# Mutations in a minibinder against a Thermosporothrix nucleotidyltransferase-like protein

The target is a nucleotidyltransferase-like protein from Thermosporothrix.

Target sequence: MQQADNQPLQPEYAQQLLRRQNVLQAEAKAVIQELHLHSLLRSVGTVRQVGSSSLGLLVWRDIDFGVSSPGLSSARAYELMKPLYLNPRMKEIRYFNEGPLVPAHKKPGNRYYYALVYQFGQEKQEWKIDISFWLDEEPRAEPLQDRMERELTPELRGVILWLKEIWHSLPTYRAQVYSVDIYEAVLDHGVRTPAEFDAYLAKREKPTRAASAGMIQSERRYA

Starting binder sequence: LEDDDDDDSSFFIEITPYEDGGVRLYIIVYRRDGEDYPKAVVDDDEEALDVLDDFFDDDDLDYERFDDDDDDDDFELDDDTLSLLDLLEEE

Folding the sequences together gives this model.
């Protein structure tokens, strides 16, 4: 379906984006249930699903969990995650120790971080699952997440899905342009079209769609 | 909300299950400071867990000590193992 990028989002295209999100959302729910992630993670802390899968803003197969686990050791986190290493559908597990011995300026906070690639269904659709075990006594603040849970409307959701559908496939995405840029442009600066988001990025000296041509996309290891 | 993969300060262990001819393999690599250090290629669940258990049992998981002290299992990569690692690089 053609949708002009300098014109308001057409209702039929918005519905197409929402249908794709809803299909992905149903898959995400099935992956979480199949792996028993809520009960697994709840055994060591307070669990919060965050990001696109919790906000209903999926354009690719991505699940994010934060777990508030003060005092958790890396060995205990591994014991919890151990059954996932043996799951025959687990394509990849990456573990990042960003615990207290890592200098604060080199990490987002004290965490043990697991990034999984899980193959779901007969077609082996690859789901990226990120699990952060946050180690500090104070719960992890998620102010943008909280705000979006309060302020998203059907109109804003459609616009955000539209921009993410375009930008998530560009080589500059997650390198120089992030989903946070999209969320702030829409929520705070009235951006409603890709052409307006290009202008928004240009004013902030970030690469536009055209400027992304020829750049090598960073390999994410699991497409 | 998105992940922040700033990993020049992190260690990670990557396990890649690989299936060839119905045989499931576990390829275990760790990366430190952008360099990959192949650790093991095993075809058995319990051997894979032994490698991981050894990694996580060590209280050397601090930033400066997480490295390449050869825990002398004397595992040397044979030609078949090196060929499998080459196949993984093609992805």
């Amino acid at each position: 379906m053609q949708q002009a990028d300098n014109q308001p989002l057409q209702p039929e295209y918005a519905q197409q984006l929402l249908r794709r999100q809803n299909v992905l959302q149903a898959e995400a729910k099935a992956v979480i249930q199949e792996l028993h992630l809520h009960s697994l993670l709840r055994s060591v802390g307070t669990v919060r699903q965050v990001g696109s899968s919790s906000l209903g803003l999926l354009v690719w197969r991505d699940i994010d969990f934060g777990v508030s686990s003060p005092g958790l050791s890396s060995a205990r986190a591994y014991e919890l995650m151990k059954p996932l290493y043996l799951n025959p559908r687990m394509k990849e597990i990456r573990y990042f120790n960003e615990g207290p011995l890592v200098p604060a300026h080199k990490k987002p906070g004290n965490r043990y971080y697991y990034a999984l690639v899980y193959q779901f269904g007969q077609e082996k659709q690859e789901w990226k699952i990120d699990i952060s075990f946050w180690l500090d006594e104070e719960p992890r603040a998620e102010p943008l997440q909280d705000r979006m849970e309060r302020e998203l409307t059907p109109e804003l959701r459609g616009v955000i899905l539209w921009l993410k559908e375009i930008w998530h496939s560009l080589p500059t995405y997650r390198a120089q342009v992030y989903s946070v840029d999209i969320y702030e442009a829409v929520l705070d600066h009235g951006v409603r079209t890709p052409a307006e988001f290009d202008a928004y990025l240009a004013k902030r000296e970030k690469p536009t769609r055209a400027a992304s041509a020829g750049m090598i996309q960073s390999e994410r290891r699991y497409a | 909300l998105e992940d922040d993969d700033d990993d020049d300060s992190s260690f990670f262990i990557e396990i890649t299950p690989y299936e060839d001819g119905g045989v499931r393999l576990y390829i275990i690599v760790y990366r430190r400071d952008g360099e990959d250090y192949p650790k093991a290629v095993v075809d058995d669940d319990e051997e894979a867990l032994d490698v991981l258990d050894d990694f996580f049992d060590d209280d050397d998981l601090d930033y400066e000590r997480f490295d390449d002290d050869d825990d002398d299992d004397d595992f040397e990569l044979d030609d078949d193992t090196l060929s499998l690692l080459d196949l993984l690089e093609e992805e």

All structures and binding outcomes described here rest on computational prediction, and none is measured.

## Candidate 1: F56L

The F56L variant's predicted grip on the target is looser than that of the starting design, which remains the template. In the binder's first helix, F56 rests against target Y78 and Y95. With leucine there, the binder cannot be placed reliably, so its contacts are unknown. A smaller, nonaromatic side chain may fit these tyrosines less well.

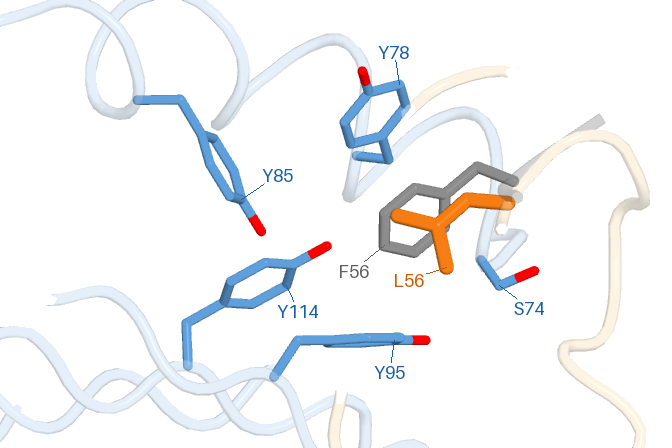
F56L near target S74, Y78, Y85, Y95 and Y114, with the old side chain in gray, the new one in orange and target residues in blue. The close-ups each come from a single predicted structure, whose polar contacts are dashed; some don't hold up in repeat predictions, and the text doesn't count them.

## Candidate 2: D59E

In the D59E variant, the modelled association with the target is stronger than in the template. Neither acid makes a lasting target contact from this binder loop. The binder shifts, and its F12 loses contact with target R94, but these changes do not explain the gain. D59E is carried forward.

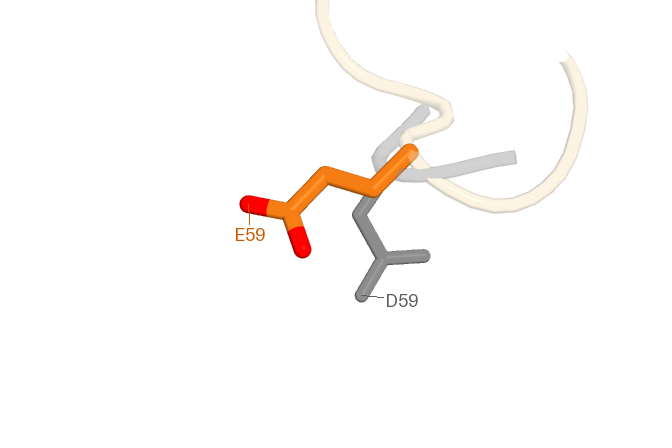
D59E, with no target residue near enough to draw.

## Candidate 3: P17N and D45W

Grafting P17N and D45W onto the template loosens its predicted grip. Unlike proline, asparagine has a backbone NH, and N17, in the binder's first strand, replaces packing against target K91 with a backbone hydrogen bond to it. In the first helix, W45 lies against target L86 as D45 does. The binder moves, and its F12 regains target R94. Either the polar asparagine or the bulky tryptophan could be responsible, and neither is kept.

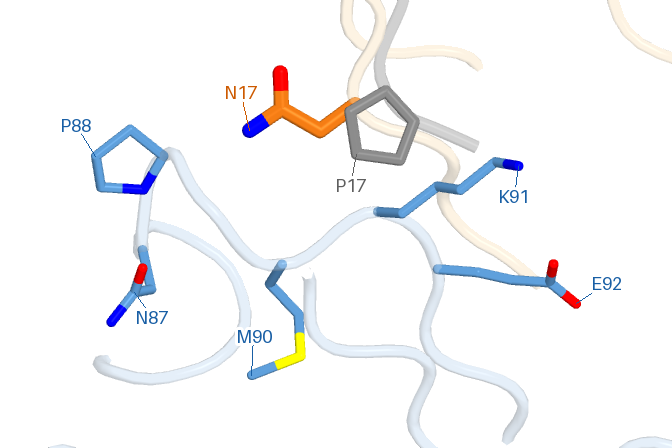
P17N beside target N87, P88, M90, K91 and E92.

## Candidate 4: I15V and P17I

The variant with I15V and P17I is expected to bind more strongly than the template. In the first strand, V15 preserves the contact with target Y85 and the backbone hydrogen bond to target I93. Binder I17 keeps the packing against target K91, adds a backbone hydrogen bond to it and reaches target M90. As the binder repositions, its I13 settles against target Y95, its R24 stops leaning on target P88, and its R31 moves away from the like-charged target R94.

Combining strand pairing with nonpolar contact at position 17 plausibly helps, although its effect cannot be separated from that of I15V. Both mutations enter the template.

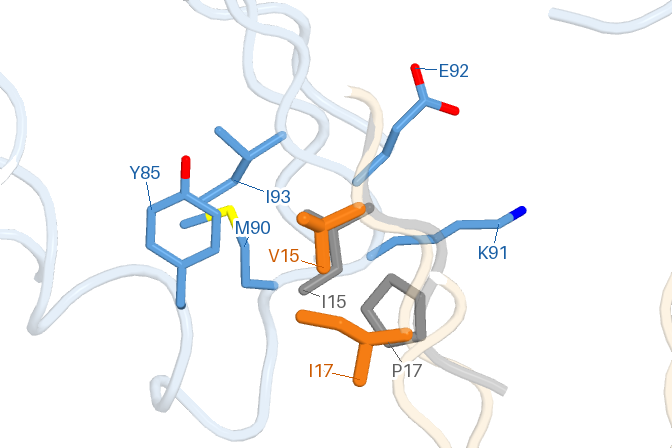
I15V and P17I alongside target Y85, M90, K91, E92 and I93.

## Candidate 5: L52Y

If the binder acquires L52Y, the complex is predicted to be far less stable. L52, in the first helix, nestles against target Y78 and Y85, whereas the tyrosine variant yields no dependable binding arrangement. The space beside these rings probably suits leucine but not a larger, rigid side chain with a polar tip. The template keeps L52.

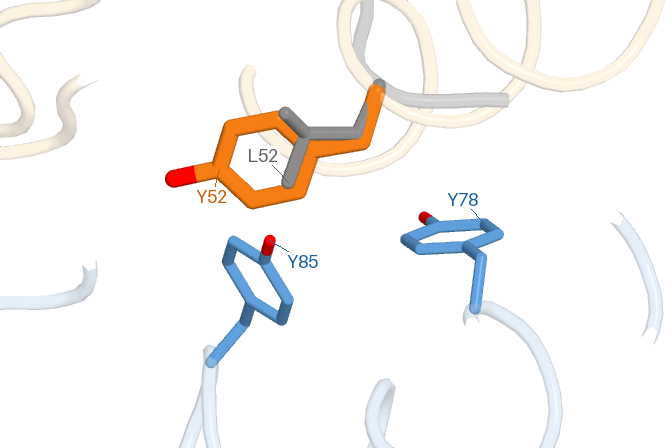
L52Y next to target Y78 and Y85.

## Candidate 6: F12L

Introducing F12L into the binder raises its predicted affinity. At the start of the first strand, F12 contacts target Y95. Leucine retains that contact, extends to target N97 and forms a backbone hydrogen bond with Y95. Elsewhere, binder F55 meets target Y95 and the backbone of binder D62 bonds to target N97, although binder E2 nears the like-charged target E142. The smaller side chain may let the strands pair more closely. F12L is adopted.

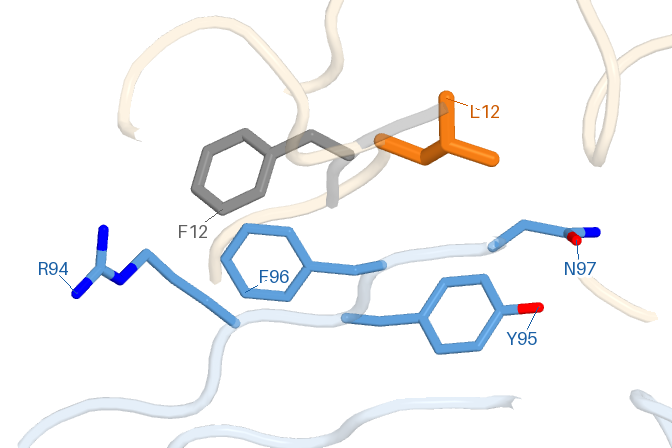
F12L alongside target R94, Y95, F96 and N97.

## Candidate 7: E19L

The E19L variant's computed grip is far looser than the template's. E19, in the first strand, only grazes target P88, and leucine grazes both P88 and target Q119. The larger changes lie elsewhere: binder L12 loses its backbone bond and packing with target Y95, while target R94 loses binder F11 and has the like-charged binder R31 nearby again.

Binder Y26 gains a hydrogen bond to the backbone of target Y85, but the disturbed strand pairing probably outweighs it. How the mutation acts at this distance is unclear. E19 is retained.

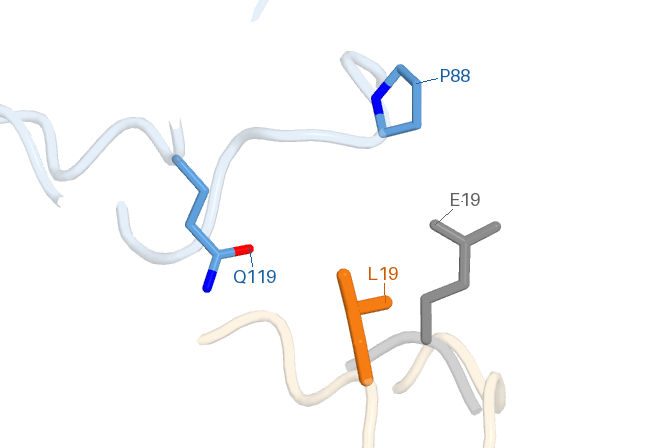
E19L near target P88 and Q119.

## Candidate 8: E14R, P38S and D44N

With E14R, P38S and D44N, the predicted association is stronger than in the template. In the first strand, E14 contacts target R94 but sits close to the similarly negative target E92. Arginine lies against both and removes that pairing of acids. Binder positions 38, in the third strand, and 44, in a loop, have no persistent target contact before or after.

Binder D3 gains a hydrogen bond to target S179, binder Y26 bonds to the backbone of target Y85, and binder F56 reaches target S74. Binder D62 loses interactions with target Y95 and N97. Relief of repulsion at position 14 is a reasonable explanation, but no candidate isolates it. All three mutations are carried forward.

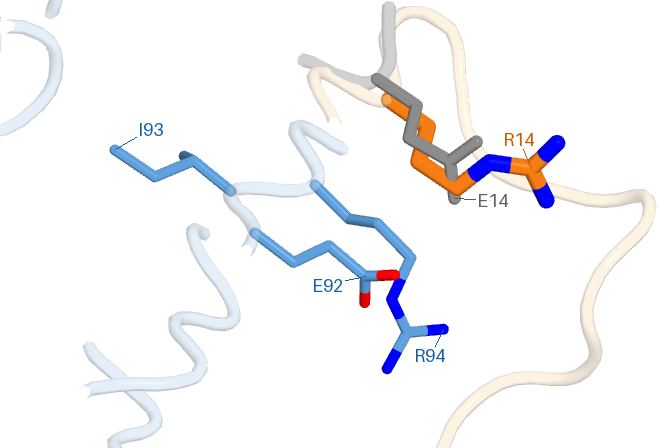
E14R beside target E92, I93 and R94.

## Candidate 9: E2D and E59R

Grafting E2D and E59R onto the template leaves its modelled grip about the same. In the binder's N-terminal loop, E2 contacts target V50 and D64 and forms a salt bridge with target R111. The shorter aspartate instead hydrogen-bonds to target S52, S179 and Y183 and pairs with target K164, close to the target acids D62 and D64.

At binder position 59, arginine loses a faint contact with target S74. The gains and losses may cancel, and the template is unchanged.

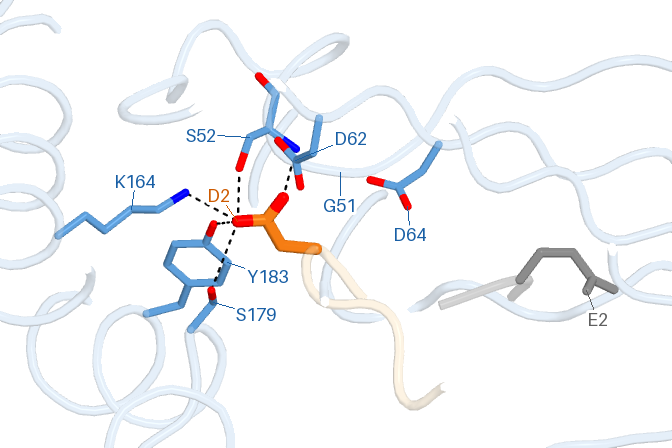
E2D among target S52, D62, D64, K164, S179 and Y183, with the old binder superimposed on the new pose.

## Candidate 10: F11M

The F11M variant is expected to bind on par with the template. From the loop preceding the first strand, methionine covers target R94 and F96 just as phenylalanine does, suggesting that a ring is not essential. The binder shifts: its S10 forms hydrogen bonds with target N97 and E98, its D3 meets target Y178, and its L1 leaves target L144. The mutation is not kept.

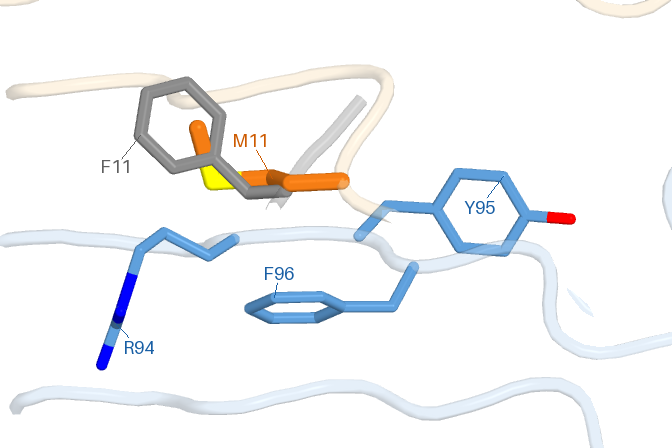
F11M beside target R94, Y95 and F96.

## Candidate 11: T16N

If the binder acquires T16N, the complex is predicted to be about as stable as before. T16, in the first strand, only brushes target K91 and E92, while asparagine makes a hydrogen bond to E92. Such a bond may offer little over the bonds both groups can make with water. T16 stays.

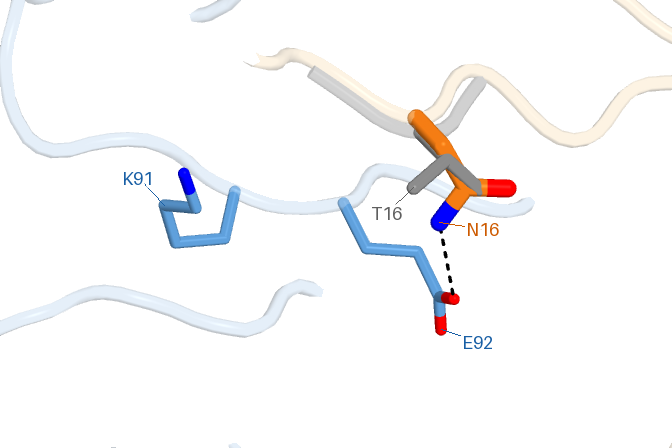
T16N near target K91 and E92.

## Candidate 12: E90A

Introducing E90A essentially preserves the binder's computed affinity. Neither side chain engages the target consistently from this position in the second helix, which fits the neutral result. Binder D3 is no longer close to the like-charged target D62, without evident benefit. The template keeps E90.

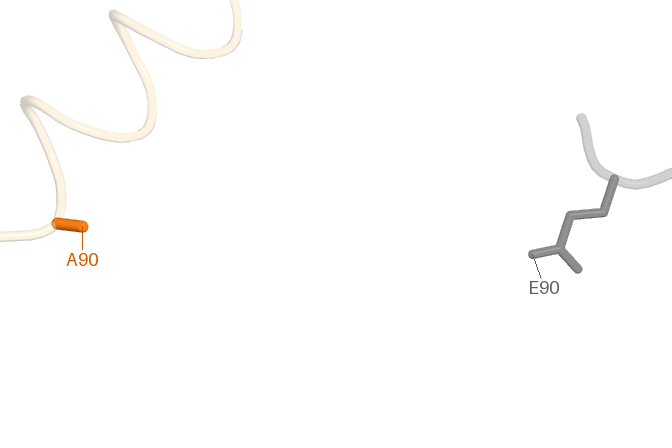
E90A, with the old binder superimposed on the new pose and no target residue near enough to draw.

## Candidate 13: F11Y

The F11Y variant's predicted grip is neither appreciably tighter nor looser than before. Tyrosine maintains the contacts with target R94 and F96, and binder D6 gains a contact with target K128. Together with F11M, this suggests that several large side chains serve equally well here. F11 remains in the template.

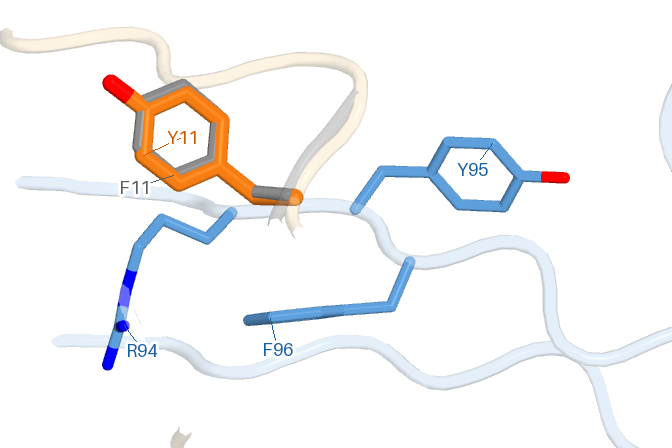
F11Y beside target R94, Y95 and F96.

## Candidate 14: I17F, F56N and E59V

With I17F, F56N and E59V, the modelled association is far weaker than in the template. Binder F17 keeps the interactions of isoleucine and also reaches target Y85, E92 and I93. Binder N56 retains target Y78 but gives up S74 and Y95, while binder V59 skims target S74 as glutamate does. Binder R24 gains packing and a hydrogen bond with target P88, but binder D3 and Y26 lose their bonds to target S179 and Y85, respectively.

Loss of the ring at position 56 is a likely contributor, given F56L, although the other mutations may also cost something. None is kept.

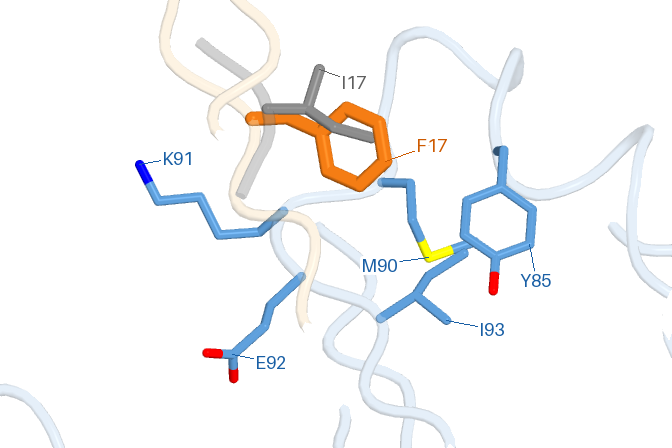
I17F among target Y85, M90, K91, E92 and I93.

## Candidate 15: F56G

Grafting F56G onto the template greatly loosens its predicted grip. Removing the side chain abolishes its packing against target S74, Y78 and Y95, and glycine instead makes a backbone hydrogen bond with target A75. The binder moves, and its I17 no longer rests against target K91. This single mutation supports the inference that the phenyl ring is an anchor, though glycine may also destabilize the helix. F56 is retained.

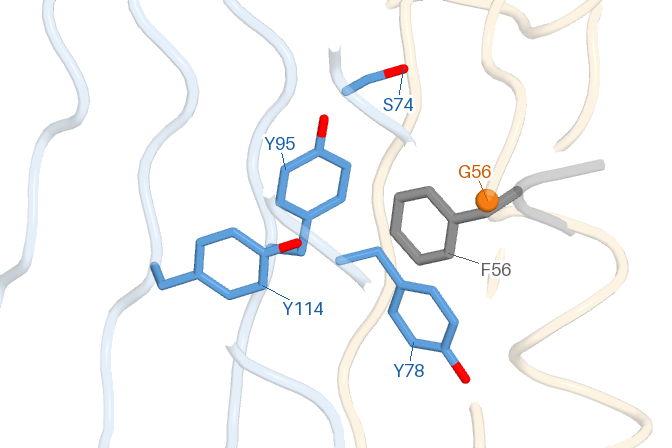
F56G near target S74, Y78, Y95 and Y114.

## Candidate 16: Y63D

The Y63D variant is expected to bind about as well as the template. This binder loop residue touches target V102 in the starting design, but it has no lasting contact in the present template, and aspartate makes none either. That probably explains why so large a chemical change is tolerated. It is not adopted.

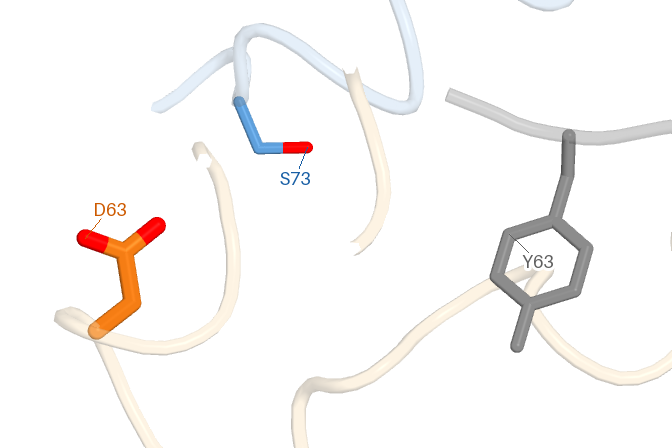
Y63D near target S73, with the old binder superimposed on the new pose.

## Candidate 17: E64D

If the binder acquires E64D, the computed complex is about as stable as before. The mutation shortens a loop side chain while keeping its charge, and neither form holds on to the target. Binder D6 approaches the like-charged target D130, and binder F11 loses target R94, with no clear net effect. The template keeps E64.

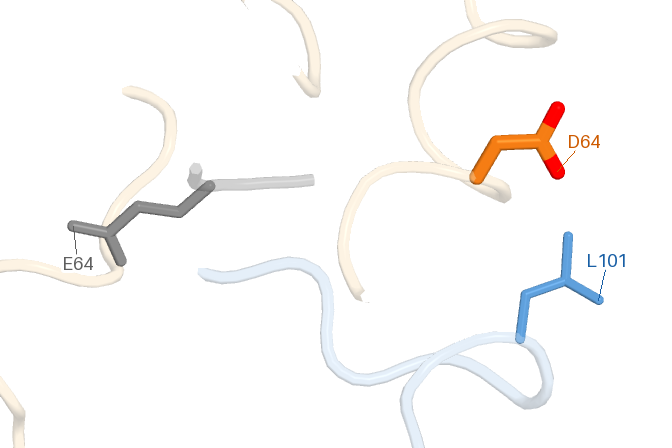
E64D near target L101, with the old binder superimposed on the new pose.

## Final design

The best design is candidate 8, which carries F12L, E14R, I15V, P17I, P38S, D44N and D59E. It is predicted to bind far better than the starting design, and its interface is modelled with confidence.

Final binder sequence: LEDDDDDDSSFLIRVTIYEDGGVRLYIIVYRRDGEDYSKAVVDNDEEALDVLDDFFDDEDLDYERFDDDDDDDDFELDDDTLSLLDLLEEE

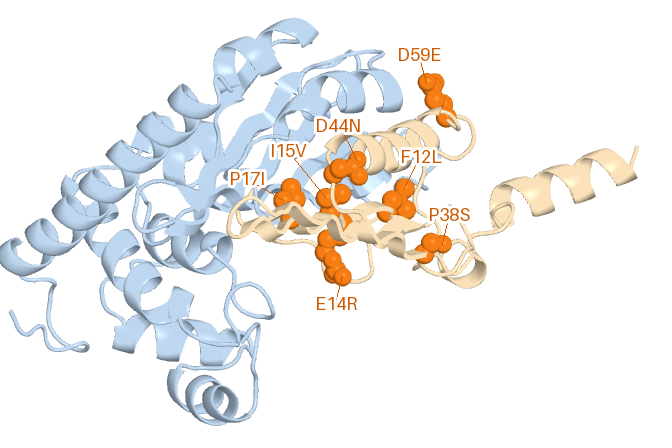
The final complex, with the target in pale blue, the binder in pale orange and side chains that differ from the start as orange spheres.

## What the predictions favor

The predictions favor a binder strand whose backbone pairs with target K91, I93 and Y95. Aliphatic side chains suit binder positions 12, 13, 15 and 17, with leucine preferred to phenylalanine at 12. Valine at 15, isoleucine at 17 and arginine at 14, beside target E92, all belong to improved designs, though none is tested alone. Binder position 11 accepts phenylalanine, methionine or tyrosine against target R94 and F96.

The binder's first helix supplies the other main surface. Its best-supported preferences are leucine at 52, against target Y78 and Y85, and phenylalanine at 56, against target S74, Y78 and Y95. Binder L49 adds packing with target K82 and L86, and binder D53 forms a salt bridge with K82, but neither is varied.

The changes to avoid are tyrosine at binder position 52, smaller nonaromatic residues at 56, leucine at 19, and P17N combined with D45W. Added contacts alone do not ensure better predicted binding, and the favored designs preserve both the strand pairing and the fit of the helix against the target's tyrosines.